Mutations in a minibinder against a bacterial cytoplasmic protein

The target was a bacterial cytoplasmic protein with the sequence: MVIGVLRITVLIHESRSLKDKRQVVKSIVEKVKNRFNVSVAEVDGADLWQRAEIGVAAVSNDGALVNSVMDKVLDFVDGLNLAEVSDHDIEIINI

The starting minibinder had the sequence: SDLDRIISLRLDIEFDGKRHVRTASVNKRAAPAIAAVFFNLFKAAGIHNVRIEAESGEVLMQPQ

Folding the sequences together gives this model.
Amino acid sequence: MVIGVLRITVLIHESRSLKDKRQVVKSIVEKVKNRFNVSVAEVDGADLWQRAEIGVAAVSNDGALVNSVMDKVLDFVDGLNLAEVSDHDIEIINI
Amino acid sequence: SDLDRIISLRLDIEFDGKRHVRTASVNKRAAPAIAAVFFNLFKAAGIHNVRIEAESGEVLMQPQ
């Protein structure tokens, strides 16, 4: 069994408050949940007005599939144009 | 800050009668939220016998 973990750093340049940032992050998280069978949440930067870290995890018996899903989630978030993806990291864990 | 330090999470997972122990490296500030992401992932997969601990020994997630 394989776990994929994706961490995405997003920048919300137009945000002027924690409320603005949270609305954008919530929208990203909800759209990811609706499109992909993954666990997703904001994992760091909760006190930052213009930056958030989003954590994504998936599990399968197929490691290539898990890596492909992580890549597709990353591309999906980037293509939403709700925030700038400034950095990411993908880790694969064999169980 | 100490919260920016990288720590190790220990994932202790039991399924199909087998126990699996794995580690993941996270910054300390993000550890509770990342532990919740893992726990919810396993719960959605029907895997409930999950314990997640920080290297300090602090239990972040555990079965009810």
């Amino acid at each position: 069994m394989v776990i994929g973990v994706l961490r995405i750093t997003v920048l919300i340049h137009e945000s002027r408050s924690l409320k603005d940032k949270r609305q954008v992050v919530k929208s990203i998280v909800e759209k990811v949940k609706n499109r992909f069978n993954v666990s997703v949440a904001e994992v760091d930067g909760a006190d930052l007005w213009q930056r958030a870290e989003i954590g994504v995890a998936a599990v399968s018996n197929d490691g290539a599939l898990v890596n492909s899903v992580m890549d597709k989630v990353l591309d999906f978030v980037d293509g939403l144009n709700l925030a700038e993806v400034s950095d990411h990291d993908i880790e694969i864990i064999n169980i | 800050s100490d919260l920016d330090r990288i720590i190790s999470l220990r994932l202790d997972i039991e399924f199909d009668g087998k126990r699996h122990v794995r580690t993941a490296s996270v910054n300390k500030r993000a550890a509770p939220a990342i532990a919740a992401v893992f726990f919810n992932l396993f719960k959605a997969a029907g895997i409930h016998n999950v314990r997640i601990e920080a290297e300090s020994g602090e239990v972040l997630m555990q079965p009810q």

All structures described here were computed models, and the binding outcomes were predicted from them rather than measured.

The first design carried R29N, in the binder's first helix, and was predicted to bind more weakly than the start. R29 had rested against target D44, and the variant could not be placed reliably. The shorter, neutral asparagine may have been a poorer partner for that acidic residue.

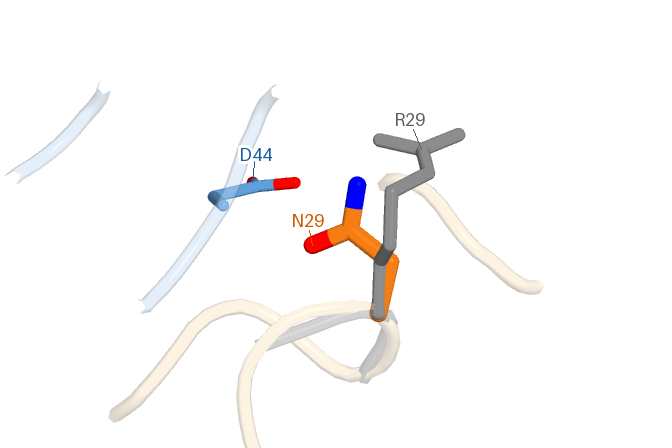
R29N overlaid on the earlier pose near target D44, with the old side chain gray, the new one orange and target residues blue. The close-ups each come from a single predicted structure, whose polar contacts are dashed; the text follows the consensus of the predictions, so the two can differ.

R29E, at the same position, also weakened the modelled interaction. No dependable binding geometry emerged, but glutamate would plausibly be repelled by target D44.

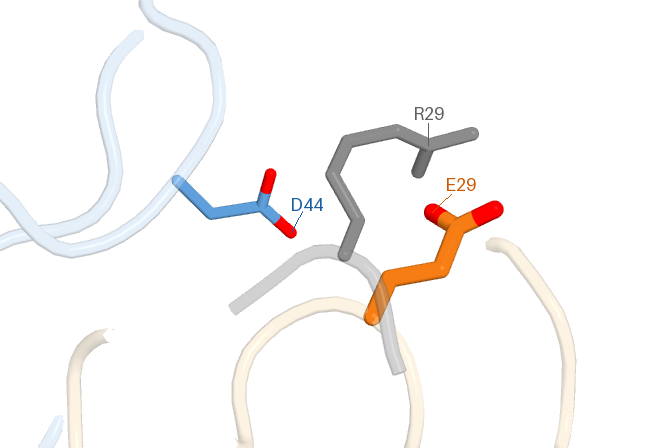
R29E beside target D44.

Further along the helix, L41R was expected to reduce affinity. L41 had lain against target S39, A57, A58 and V59. The arginine's contacts were uncertain, although a charge probably suited this largely nonpolar patch poorly.

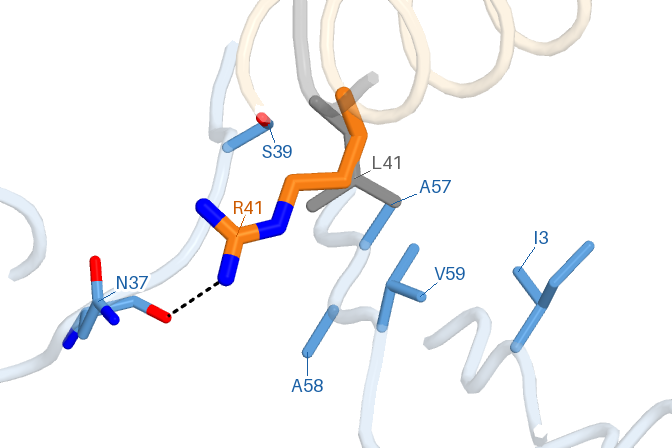
L41R with target I3, S39, A57, A58 and V59.

Combining I13F in the first strand with I34L in the helix left predicted binding about the same. F13 settled against target I95, which I13 had only grazed, and L34 kept the contact with target V43. However, binder H20 lost its packing on target I95, as did binder R22 on target N94, perhaps cancelling the gain. Neither mutation was kept.

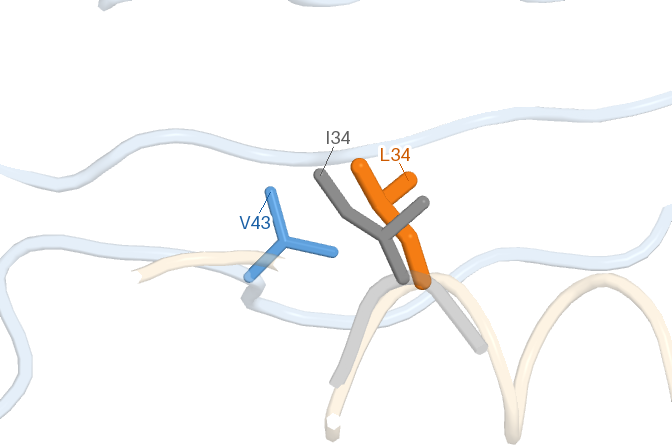
I34L beside target V43.

H20I in the second strand, together with F42V in the helix, was predicted to impair binding. Both original rings had touched target I95, and F42 had also reached target I3. Smaller side chains may have left this hydrophobic surface less covered, but the model was too uncertain to show it, and neither mutation was tested alone.

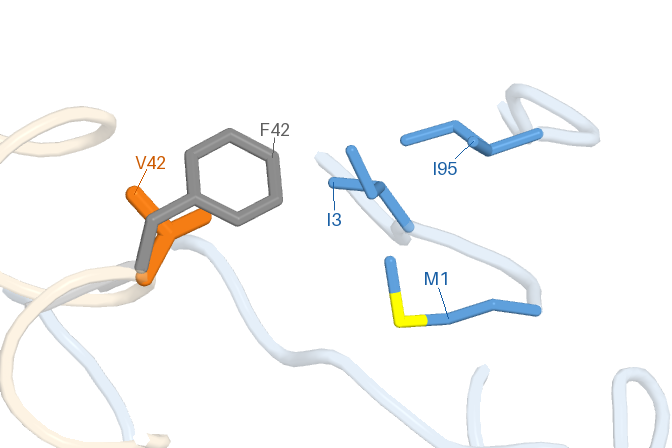
F42V overlaid on the earlier pose with target M1, I3 and I95.

The design with F15Y and L41Y was expected to be a weaker binder. F15, in the first strand, had contacted target M1 and I95, while L41 had covered the patch around target A57. Each mutation brought a hydroxyl toward nonpolar residues, but without a trustworthy complex the loss could not be assigned to either.

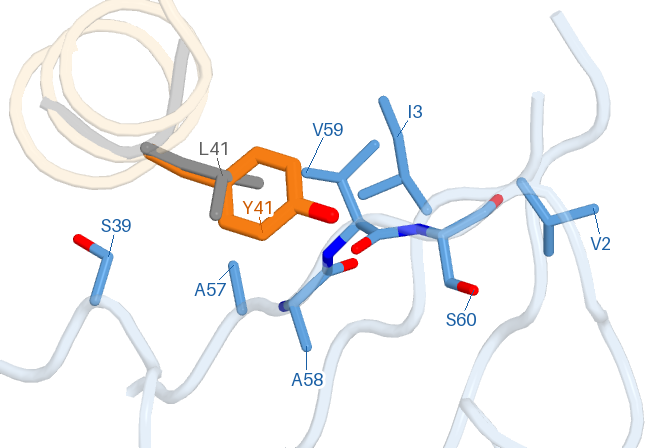
L41Y overlaid on the earlier pose with target I3, S39, A57, A58 and V59.

When L41Y was paired with F38V, the modelled interaction was about as strong as at the start. F38 had packed against target I3 and V5, whereas the valine only brushed target V5 and A57. Y41 kept the leucine's contacts, added target V38 and hydrogen-bonded to the backbone of target V59. Binder A24, S25 and A30 gained contacts with target I93, E91 and V43, respectively, while binder F42 lost target I95. Tyrosine could thus be accommodated in this setting, but the start remained the best design so far.

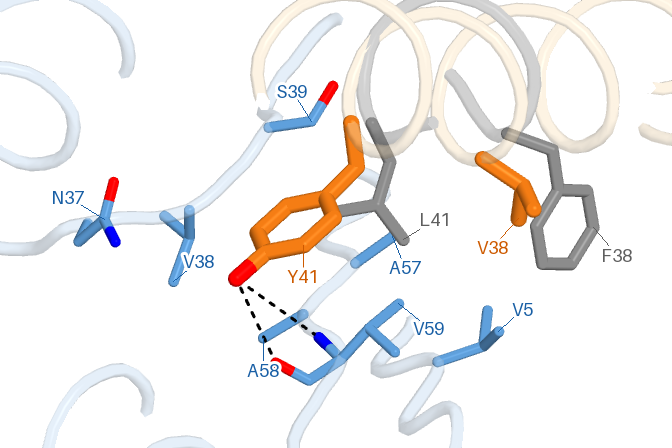
L41Y and F38V with target V5, V38, S39, A57, A58 and V59.

H20Y was expected to lower affinity. The histidine had leaned on target I95, and the tyrosine variant had no well-defined placement. Its larger ring may have fitted less well there.

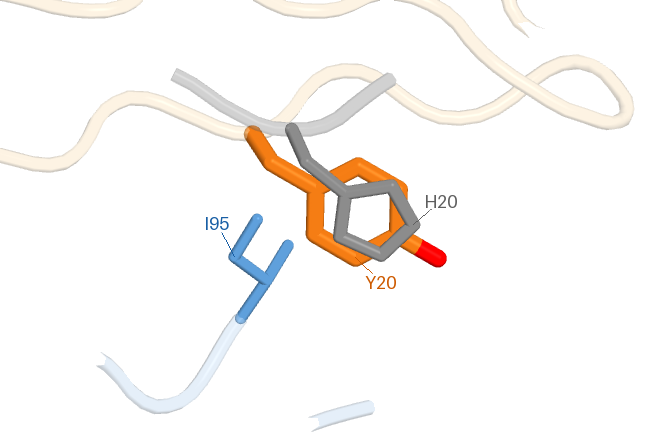
H20Y beside target I95.

With N40T, in the helix, the modelled interaction became weaker. N40 had made only marginal contact with target S39, and the new complex was uncertain, so the contacts did not explain the result.

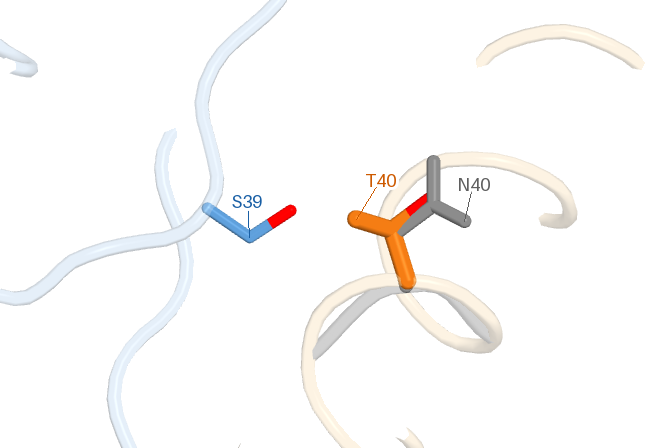
N40T overlaid on the earlier pose near target S39.

R29M was predicted to impair binding. Methionine offered a long side chain but no charge to complement target D44, and its position was unresolved. Taken with R29N and R29E, this suggested that the arginine's positive charge mattered.

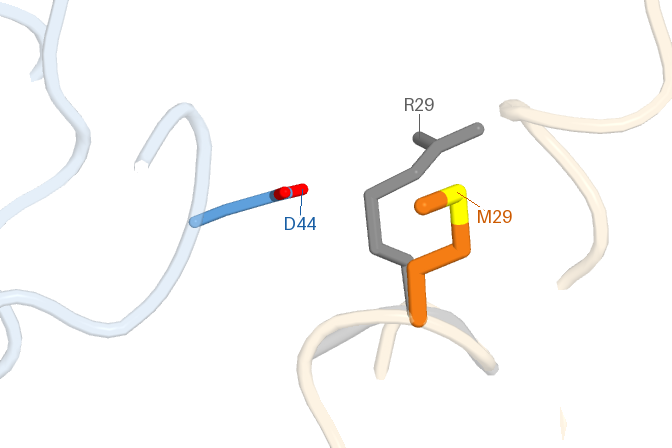
R29M overlaid on the earlier pose near target D44.

R22D and A30G together gave a weaker predicted binder. R22, in the second strand, had lain along target I93, N94 and I95 and hydrogen-bonded to the N94 backbone, while binder A30 had touched target D44. The variant could not be positioned with confidence. Aspartate might have forfeited the hydrogen bond and glycine might have loosened the helix, but their effects were not separated.

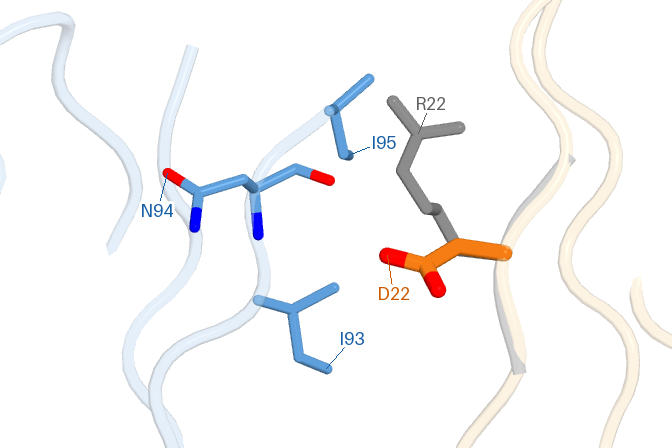
R22D overlaid on the earlier pose with target I93, N94 and I95.

H20K weakened the modelled interaction. Its contacts could not be established, but a flexible, charged lysine may have matched target I95 less well than the compact histidine ring.

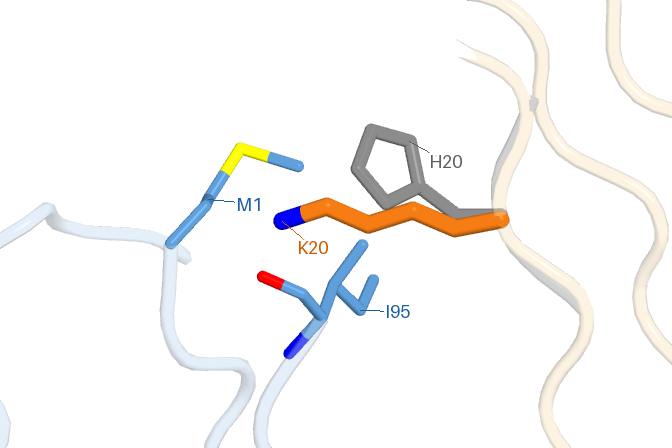
H20K overlaid on the earlier pose with target M1 and I95.

A30N was expected to reduce affinity. The alanine had sat directly against target D44, and no reliable complex was obtained with asparagine. As the design with glycine here had also lost ground, the position may have preferred a small residue that favors a helix.

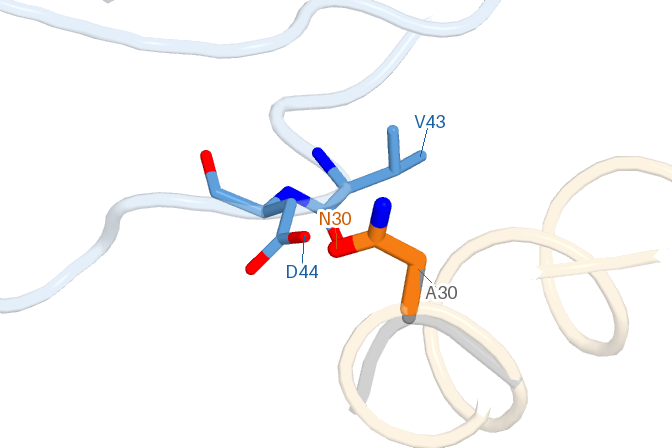
A30N overlaid on the earlier pose with target V43 and D44.

F38I, in the helix, was predicted to improve binding greatly and became the best design so far. Where F38 had contacted target I3 and V5, I38 retained only V5. Binder S25 gained a backbone hydrogen bond to target E91 and binder I34 reached target R7, although binder R22 stopped packing against target N94. Removing the bulky ring may have let the binder seat better. The same S25 bond had appeared with valine at position 38, where either the smaller side chain or the accompanying L41Y could have offset the benefit.

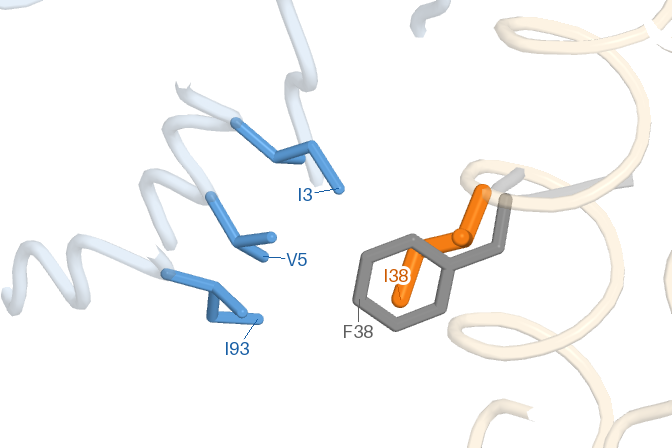
F38I with target I3, V5 and I93.

Adding T23V and V37Q to the F38I design made the modelled interaction far weaker, and both were discarded. T23, in the second strand, had scarcely reached target E91 and I93. V37, in the helix, had packed against target S39 and V56 and made a backbone hydrogen bond to S39. A longer, polar glutamine could have disrupted this close approach, though the new geometry was uncertain and T23V may have contributed.

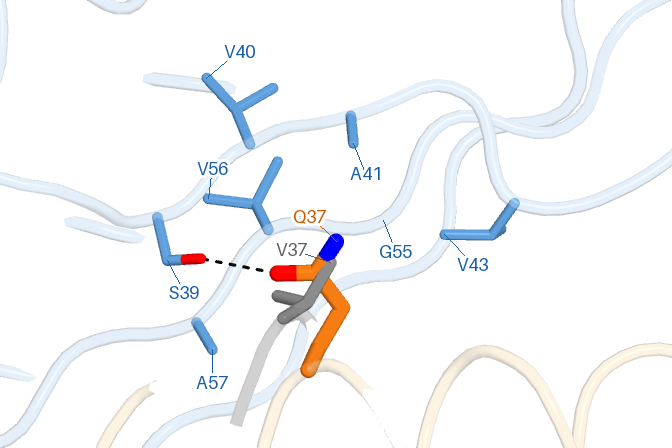
V37Q with target S39, A41, V56 and A57.

I34M, also made on the F38I design, was expected to enhance affinity greatly and was carried forward. I34 had touched target R7 and V43. M34 kept V43 and exchanged R7 for target V5 and G55, while binder L41 gained target I3. The unbranched methionine probably reached further across the target's strands than isoleucine could, or than leucine had in the earlier pair.

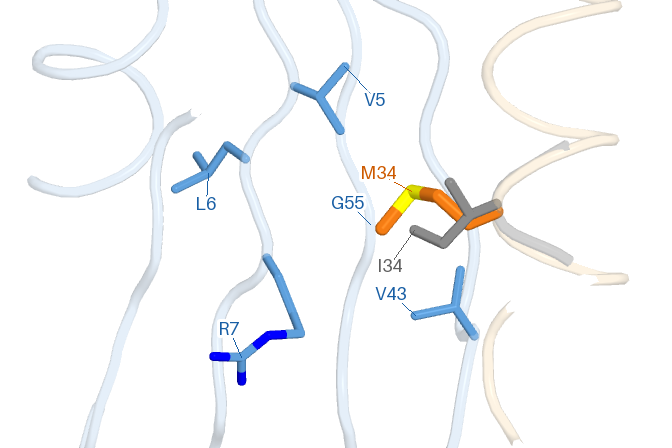
I34M with target V5, R7, V43 and G55.

N27K and L41A, added together to the best design so far, were predicted to improve binding and were retained. In the second strand, the hydrogen bond from N27 to target D44 became a salt bridge from K27, despite the nearby positive charge of target R51. Binder A41 still touched target A57 and A58 but gave up I3, S39 and V59. Binder I13, V37 and I38 gained target I95, A57 and I3, respectively, while binder A30, M34 and V37 lost target D44, V5 and A41. The charge pairing, a resettled helix or both could have accounted for the gain.

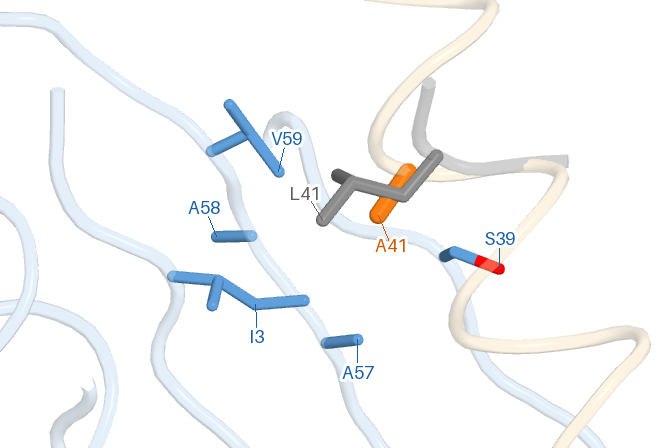
L41A with target I3, S39, A57, A58 and V59.

The best design overall combined N27K, I34M, F38I and L41A. It had a confidently modelled interface and was expected to be a far stronger binder than the start. Its sequence was: SDLDRIISLRLDIEFDGKRHVRTASVKKRAAPAMAAVIFNAFKAAGIHNVRIEAESGEVLMQPQ

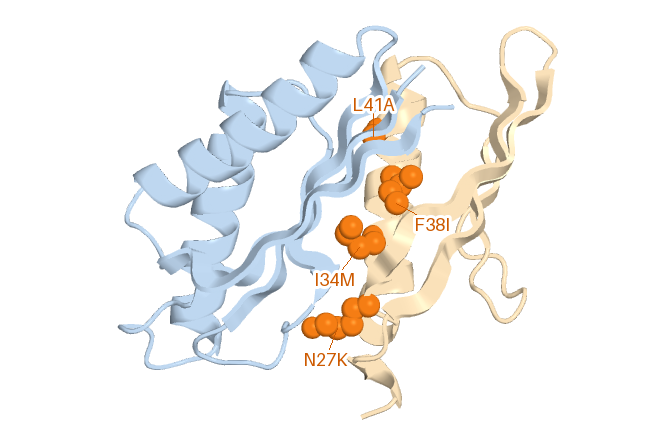
The final complex, with the target pale blue, the binder pale orange and side chains that differ from the start as orange spheres.

Taken together, the predictions favored a binder helix that laid well-sized nonpolar side chains across the target's strands. The clearest preferences were isoleucine at binder position 38, over target I3 and V5, and methionine at 34, against target V43 and G55. Compact residues at 30, 37 and 41 completed this face, although alanine at 41 was tested only alongside K27. Binder K27 and R29 supplied positive charge for salt bridges with target D44. Binder F15, H20, R22 and F42 surrounded the target's terminal I95, and R22 and S25 hydrogen-bonded to target N94 and E91, respectively. The predictions disfavored removing the positive charge at 29, placing arginine at 41, replacing H20, and introducing asparagine at 30 or threonine at 40. On the less direct evidence of paired mutations, they also disfavored glutamine at 37, aspartate at 22, tyrosine at 15 and valine at 42.